# Designing a minibinder for antibiotic biosynthesis monooxygenase

The target is antibiotic biosynthesis monooxygenase from Actinomycetes.

Target sequence: MYTFINRFTVSGDAAEFEGLLGKITEYMSRQPGFRSYKLYRSSNDPKVYVETAEWDDGGSHKQAVGRDGFRALVGPVMKLATAEPGPFELVSQQVG

Starting binder: MSLEEEIERAERELEELFELMIRRSGSKMSEDFFEELVLAFLIGAAKDIMAKYYKRTGQPLSEEDKRELYRRLGRVYRDAMELFRRVKRELAEQ

A model of the two together, with the target as the first chain:
Amino acid sequence: MYTFINRFTVSGDAAEFEGLLGKITEYMSRQPGFRSYKLYRSSNDPKVYVETAEWDDGGSHKQAVGRDGFRALVGPVMKLATAEPGPFELVSQQVG
Amino acid sequence: MSLEEEIERAERELEELFELMIRRSGSKMSEDFFEELVLAFLIGAAKDIMAKYYKRTGQPLSEEDKRELYRRLGRVYRDAMELFRRVKRELAEQ
């Protein structure tokens, strides 16, 4: 299991940002090893978003990132927002 | 599109993308994560170029053309890592 989490601070148009992320996630959802995706917007600061994604492994994530479907879209996203991305390990989980 | 034009386009697009990433978000990325991203993009671009060439010609790249492709993408890698390190140092000095 490979968990990717990325915090964005949007400086451009939020609707355009969300639209671009939607295109990226549609592409990613068809890639080998994709498991799940969630995008959150901060209730306290509407410019702040956090995305989480789960992959079978880091190799699957790396391959998906390297294909043109992602490469072509990441630049436009980076013009609208700064990003703080990275891999995370699951430390604990509780289900209600 | 010729092989040379495909490589030139990839170089330009990747250099522009890496510079944008570094300047917009480099302070928020570790060097290891950035390097993994650079390598993923470069490997993906090389695969795309080789696949398009095969579809166009029915043949894989010659050993000479493959060597040149890797040499040019290797330059893109080194330039991206150098810029990343330079920008990180500059921000750390503030």

Every structure and effect described here is predicted, and none is measured.

## Step 1: L17D, R24L, S25Y

What do these replacements in the binder's first helix do?

Result: Predicted binding is much weaker, with no reliable pose. In the starting design, which remains the parent sequence, Leu17 rests on target Val74, while Arg24 and Ser25 hydrogen-bond to the target backbone at Met78, Lys79 and Ala83. A charge beside valine and disrupted hydrogen bonds could both be costly.

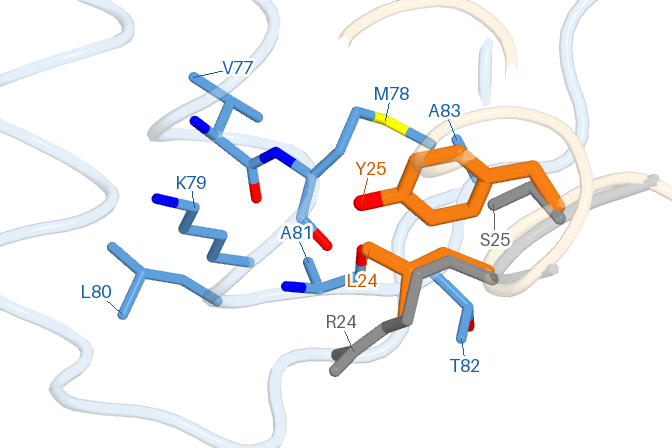
S25Y and R24L, laid onto the parent pose near target Met78, Lys79 and Ala83, with old side chains gray, new ones orange and target residues blue. Throughout, dashed lines are the polar contacts of just the one model drawn; only those that persist from model to model count as bonds in the text.

## Step 2: K28G, M29F, Q59R

How does the binder respond to changes in and beside its loops?

Result: Predicted binding is stronger. Met29 lay against target Pro85; Phe29 also reaches Met78, plausibly covering more nonpolar surface. Gly28 gives up most of the lysine's contact with target Ala83 and Glu84, and Arg59 makes no lasting contact. All three enter the parent sequence.

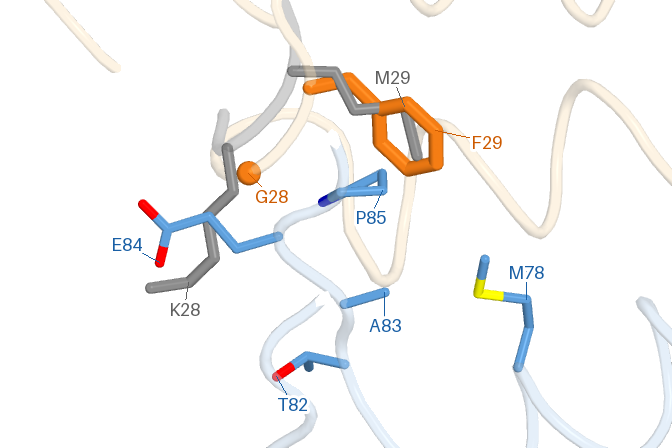
K28G and M29F beside target Met78, Ala83, Glu84 and Pro85.

## Step 3: L17V, L20K, G28E

What follows from a smaller side chain and two new charges?

Result: The combination is predicted to be strongly deleterious, and no dependable pose emerges. Leu20 had covered target Gly75, Met78 and Lys79, so a lysine there might bury charge near another lysine. The shorter Val17 and acidic Glu28 may share the blame.

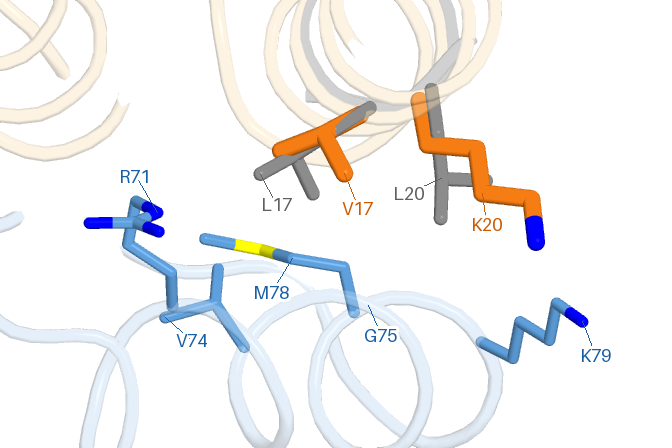
L20K and L17V, laid onto the parent pose near target Val74, Met78 and Lys79.

## Step 4: L17N, L37F, G44A

What if the first helix gains an amide and the second gains bulk?

Result: Predicted binding is weaker. The binder sits differently, with Asn17 against target Met78 instead of Val74. Phe37 engages target Phe4, Val65 and Phe70, where leucine only grazed Val65, and Ala44 makes glancing contacts. New packing in a shifted pose need not make a better interface.

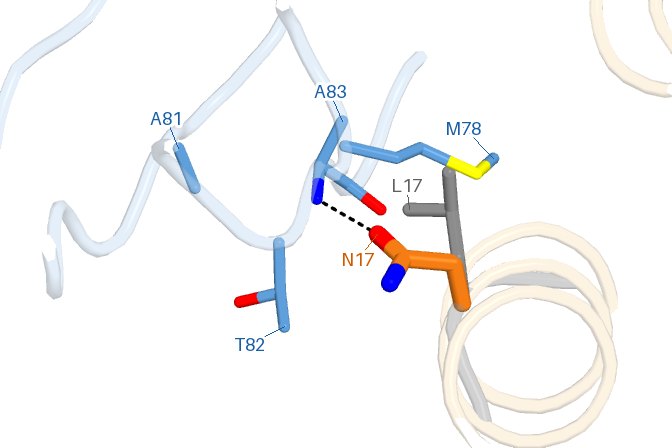
L17N near target Met78 and Ala83, with the old binder laid onto the new pose.

## Step 5: L17F, L20I

What happens when two leucines become other hydrophobic residues?

Result: The pair is predicted to be deleterious. Phe17 spreads beyond target Val74 to Arg71, Gly75 and Met78, but Ile20 holds only Met78. Binder Phe29 loses Met78, and binder Asp48 loses its salt bridge to target Arg71. Shape appears to matter as well as hydrophobicity.

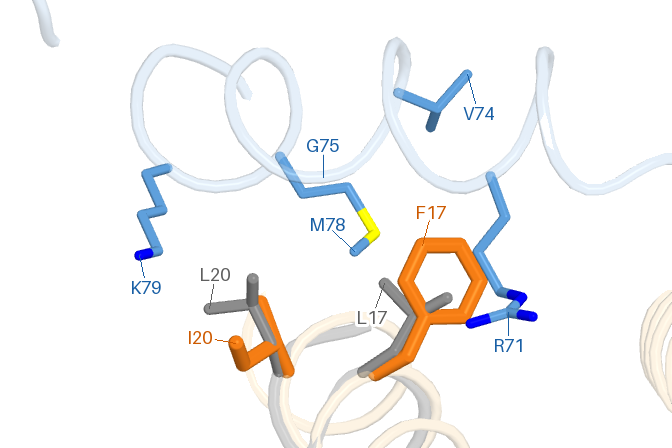
L17F and L20I beside target Arg71, Val74, Gly75 and Met78.

## Step 6: L14Q, F41Y

How does added polarity in each helix fare?

Result: Predicted binding is essentially unchanged, and the parent sequence stays. Tyr41 keeps the phenylalanine's contacts with target Val65, Phe70 and Arg71, though not Val74. Gln14 only brushes target Arg71, as leucine did. Retaining a ring at position 41 probably preserves enough packing.

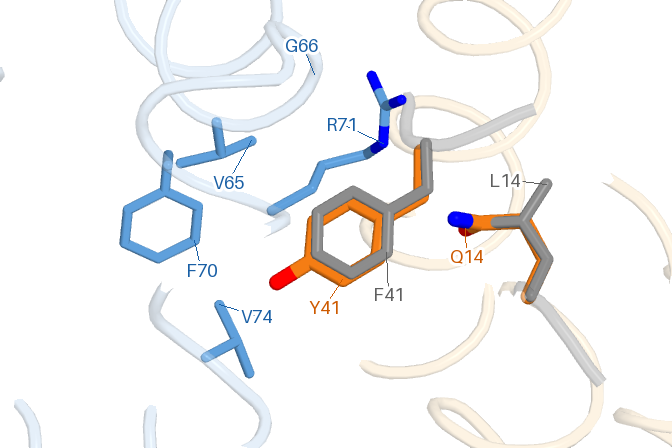
F41Y and L14Q near target Val65, Phe70, Arg71 and Val74.

## Step 7: R24Q, S25A, L37H

What comes of changing two polar residues and a leucine?

Result: Predicted binding is weaker. Gln24 trades the arginine's hydrogen bond to the target Lys79 backbone for bonds to Met78, Ala81 and Ala83. Ala25 still touches Ala83 but loses serine's hydrogen bond, and His37 contributes little contact. Binder Met21 and Phe29 both leave target Met78, which may outweigh the new bonds.

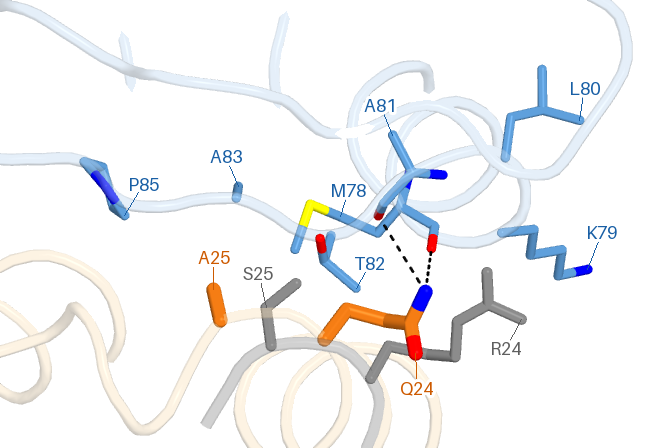
R24Q and S25A beside target Met78, Lys79, Ala81 and Ala83.

## Step 8: F29V, A40T, K47S

What do two beta-branched residues and a serine bring?

Result: Predicted binding is far weaker. Val29 releases target Met78 and merely skims Pro85, while binder Met21 also loses Met78. Thr40 adds target Val65 to alanine's contact with Lys62, and position 47 has no stable contact either way. Losing the ring is a likely contributor.

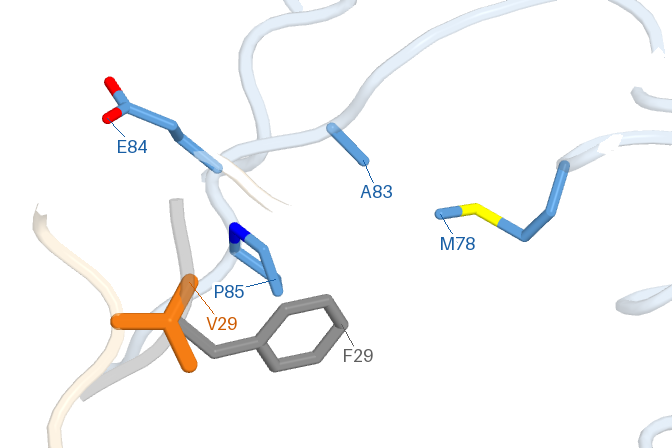
F29V near target Met78 and Pro85.

## Step 9: R24I, F41R, A45G

What if one arginine leaves and another arrives elsewhere?

Result: These replacements are predicted to be highly deleterious, leaving the pose uncertain. Isoleucine cannot make Arg24's side-chain hydrogen bonds. Arg41 would bring charge to the target's nonpolar Val65, Phe70 and Val74, next to Arg71, and Gly45 may loosen the helix.

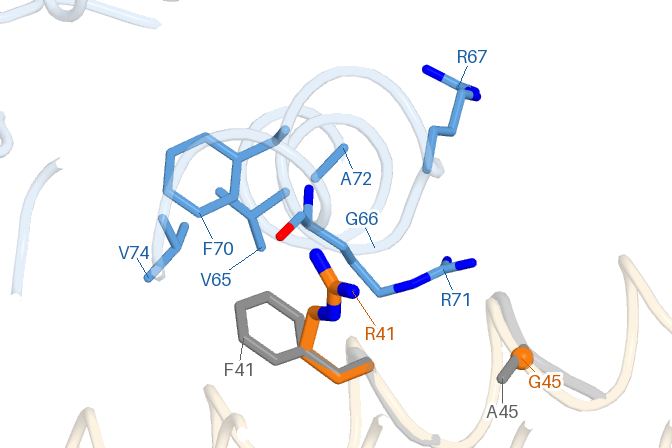
F41R and A45G, laid onto the parent pose near target Val65, Phe70 and Arg71.

## Step 10: L20F, L37K, F41Y

How does Tyr41 fare alongside phenylalanine and lysine?

Result: Predicted binding is much weaker, without a trustworthy pose. Since Tyr41 was tolerated in step 6, suspicion falls on its companions. Phe20 may crowd target Gly75 and Met78, and Lys37 would put charge near target Val65.

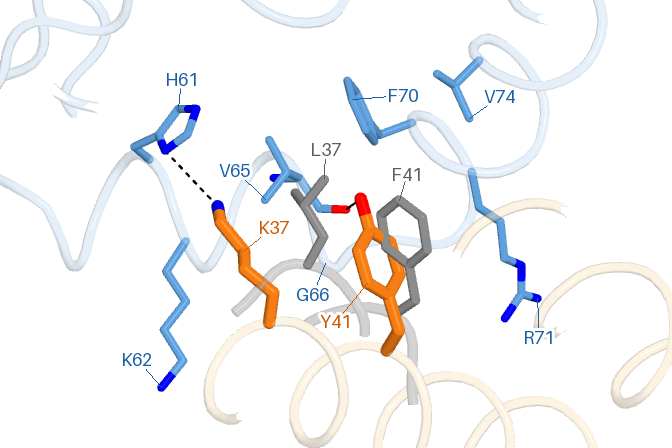
F41Y and L37K near target Lys62, Val65 and Phe70.

## Step 11: L20I, G28P, F41Y

And alongside isoleucine and proline?

Result: The set is predicted to be strongly deleterious, and the binder finds no convincing placement. Ile20 and Tyr41 each allowed a pose earlier, so Pro28 may be distorting the end of the first helix, near target Ala83 to Pro85. The combination itself could also be responsible.

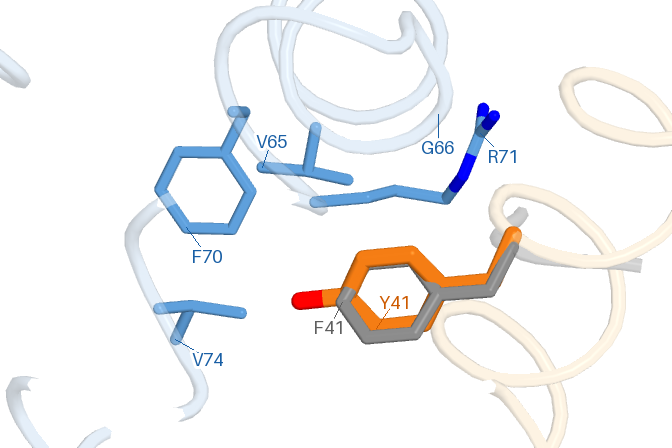
F41Y near target Val65, Phe70 and Val74.

## Step 12: G28K, F29M, K55L

What happens when positions 28 and 29 revert and position 55 changes?

Result: Predicted binding is weaker. Lys28 leans on target Glu84, but Met29 holds only Pro85, losing Met78. Position 55 stays clear of the target. Because Arg59 is still present, this suggests that the gain in step 2 came mainly from the Gly28 and Phe29 pair.

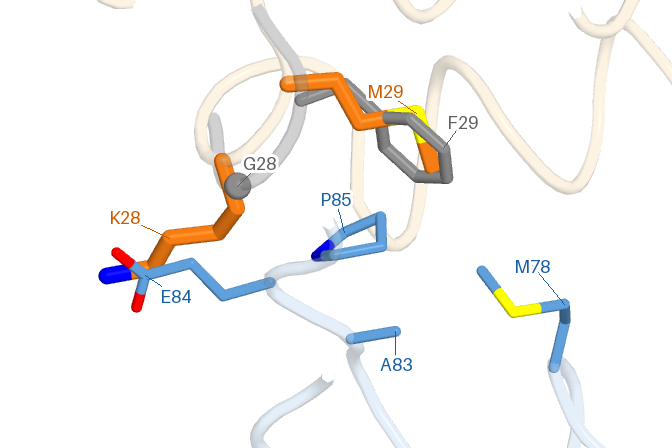
F29M and G28K beside target Met78, Glu84 and Pro85.

## Step 13: I43D, A51D

What do two aspartates in the second helix do?

Result: They are predicted to be beneficial, and both join the parent sequence. Neither original residue had a lasting target contact. Asp51 now forms a salt bridge with target Arg67, while Asp43 lightly touches Gln63. Binder Asp48 also gains a salt bridge to Arg67 and a hydrogen bond to the target Asp68 backbone. Complementary charge probably explains the gain.

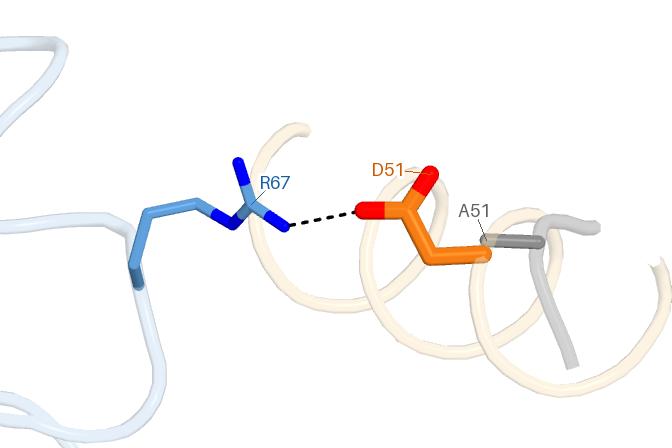
A51D beside target Arg67.

## Step 14: F29E, E36R

What follows from a new acid and a reversed charge?

Result: Predicted binding is far weaker. Glu29 abandons target Met78 and Pro85, nonpolar partners poorly suited to a carboxylate, and binder Met21 loses Met78 too. Position 36 stays marginal, brushing target Pro87 instead of Tyr2, so position 29 is the likelier cause.

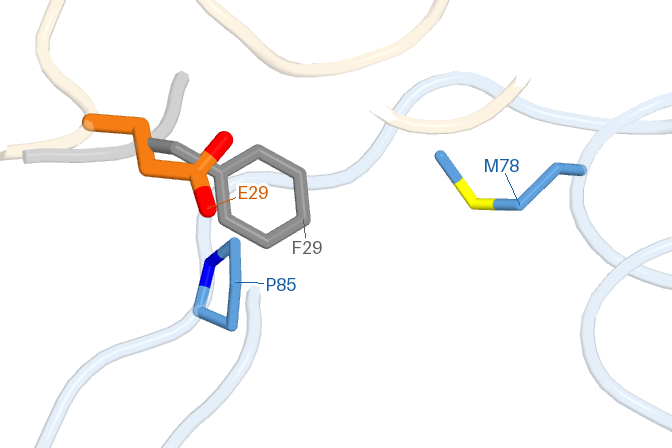
F29E near target Met78 and Pro85.

## Step 15: R9A, F33T, A40S

How do three small side chains fare?

Result: The set is predicted to be neutral and is not kept. Phe33 spanned target Phe4, Pro85, Gly86 and Pro87, whereas Thr33 retains only Pro85. Ser40 loosens the contact with target Lys62, and position 9 lies off the interface. The contacts do not explain why these losses cost so little.

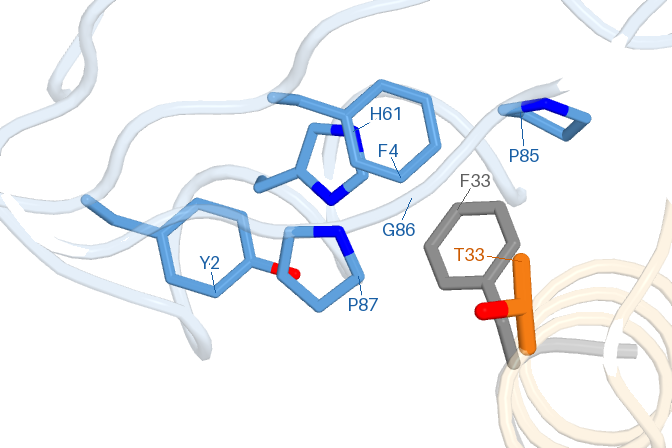
F33T near target Phe4, Pro85, Gly86 and Pro87.

## Step 16: F33Y, A40V, D51R

What about three larger side chains?

Result: Predicted binding is weaker. Tyr33 keeps the ring's contacts and Val40 adds target Val65, but Arg51 forfeits the salt bridge to target Arg67. Binder Met21 and Phe41 also lose target Val74. The charge reversal is a plausible cause, consistent with step 13.

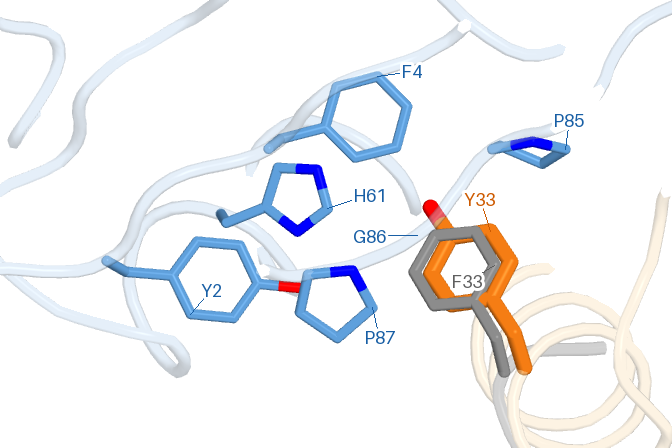
F33Y near target Phe4, Pro85 and Pro87.

## Step 17: F29T, A45E

What do a threonine in the loop and a glutamate in the second helix achieve?

Result: Together they are predicted to be deleterious. Glu45 forms a salt bridge with target Arg71, which alanine only grazed. However, Thr29 keeps just Pro85, and both it and binder Met21 lose target Met78. The new ion pair apparently cannot repay that lost packing.

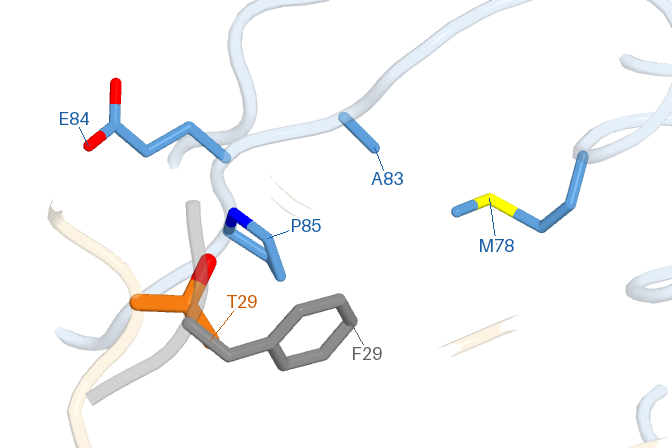
F29T near target Met78 and Pro85.

## Step 18: E36G, F41T

What happens when two side chains in the second helix shrink?

Result: Predicted binding is weaker. Thr41 retains target Arg71 but loses Val65, Phe70 and Val74, probably because it is too short. Gly36 makes little contact and may destabilize the helix, and binder Asp48 loses its hydrogen bond to target Asp68.

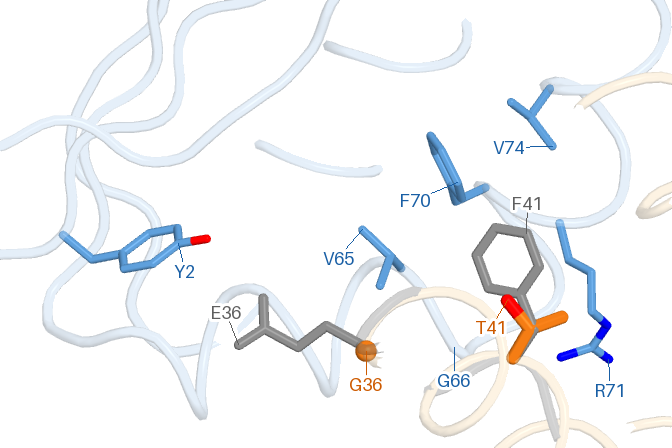
F41T and E36G near target Tyr2, Val65, Phe70 and Arg71.

## What the predictions favor

The best design comes from step 13 and carries K28G, M29F, I43D, A51D and Q59R. Its predicted binding is much stronger than the starting design's, and its interface is modelled with confidence.

Final binder: MSLEEEIERAERELEELFELMIRRSGSGFSEDFFEELVLAFLDGAAKDIMDKYYKRTGRPLSEEDKRELYRRLGRVYRDAMELFRRVKRELAEQ

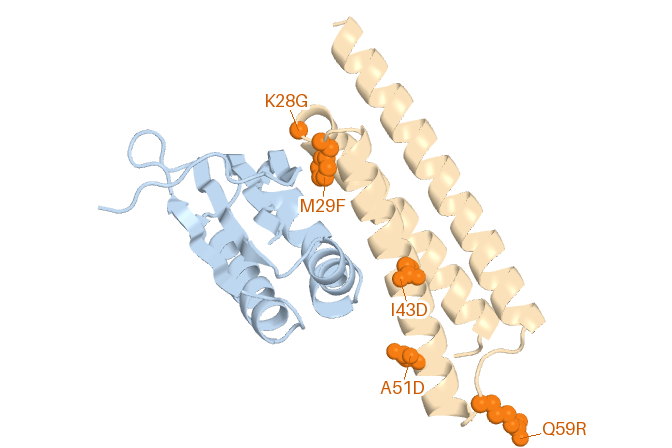
The final complex, with the target pale blue, the binder pale orange and side chains that differ from the start as orange spheres.

Because the replacements came in groups, these preferences are inferences. The predictions favor hydrophobic cover for target Val74 and Met78, supplied by binder Leu17, Leu20 and Met21, with Phe29 bridging Met78 and Pro85. Position 41 suits an aromatic ring against target Val65 and Phe70. Phe33 has broad contacts, yet appears more replaceable.

Around this core, the predictions favor binder Arg24 and Ser25 for hydrogen bonds to the target backbone, and acidic Asp48 and Asp51 facing target Arg67, with Asp48 also reaching Arg71. They disfavor charges at binder positions 17, 20, 29 and 41, smaller side chains at 29 and 41, proline at 28 and a positive charge at 51.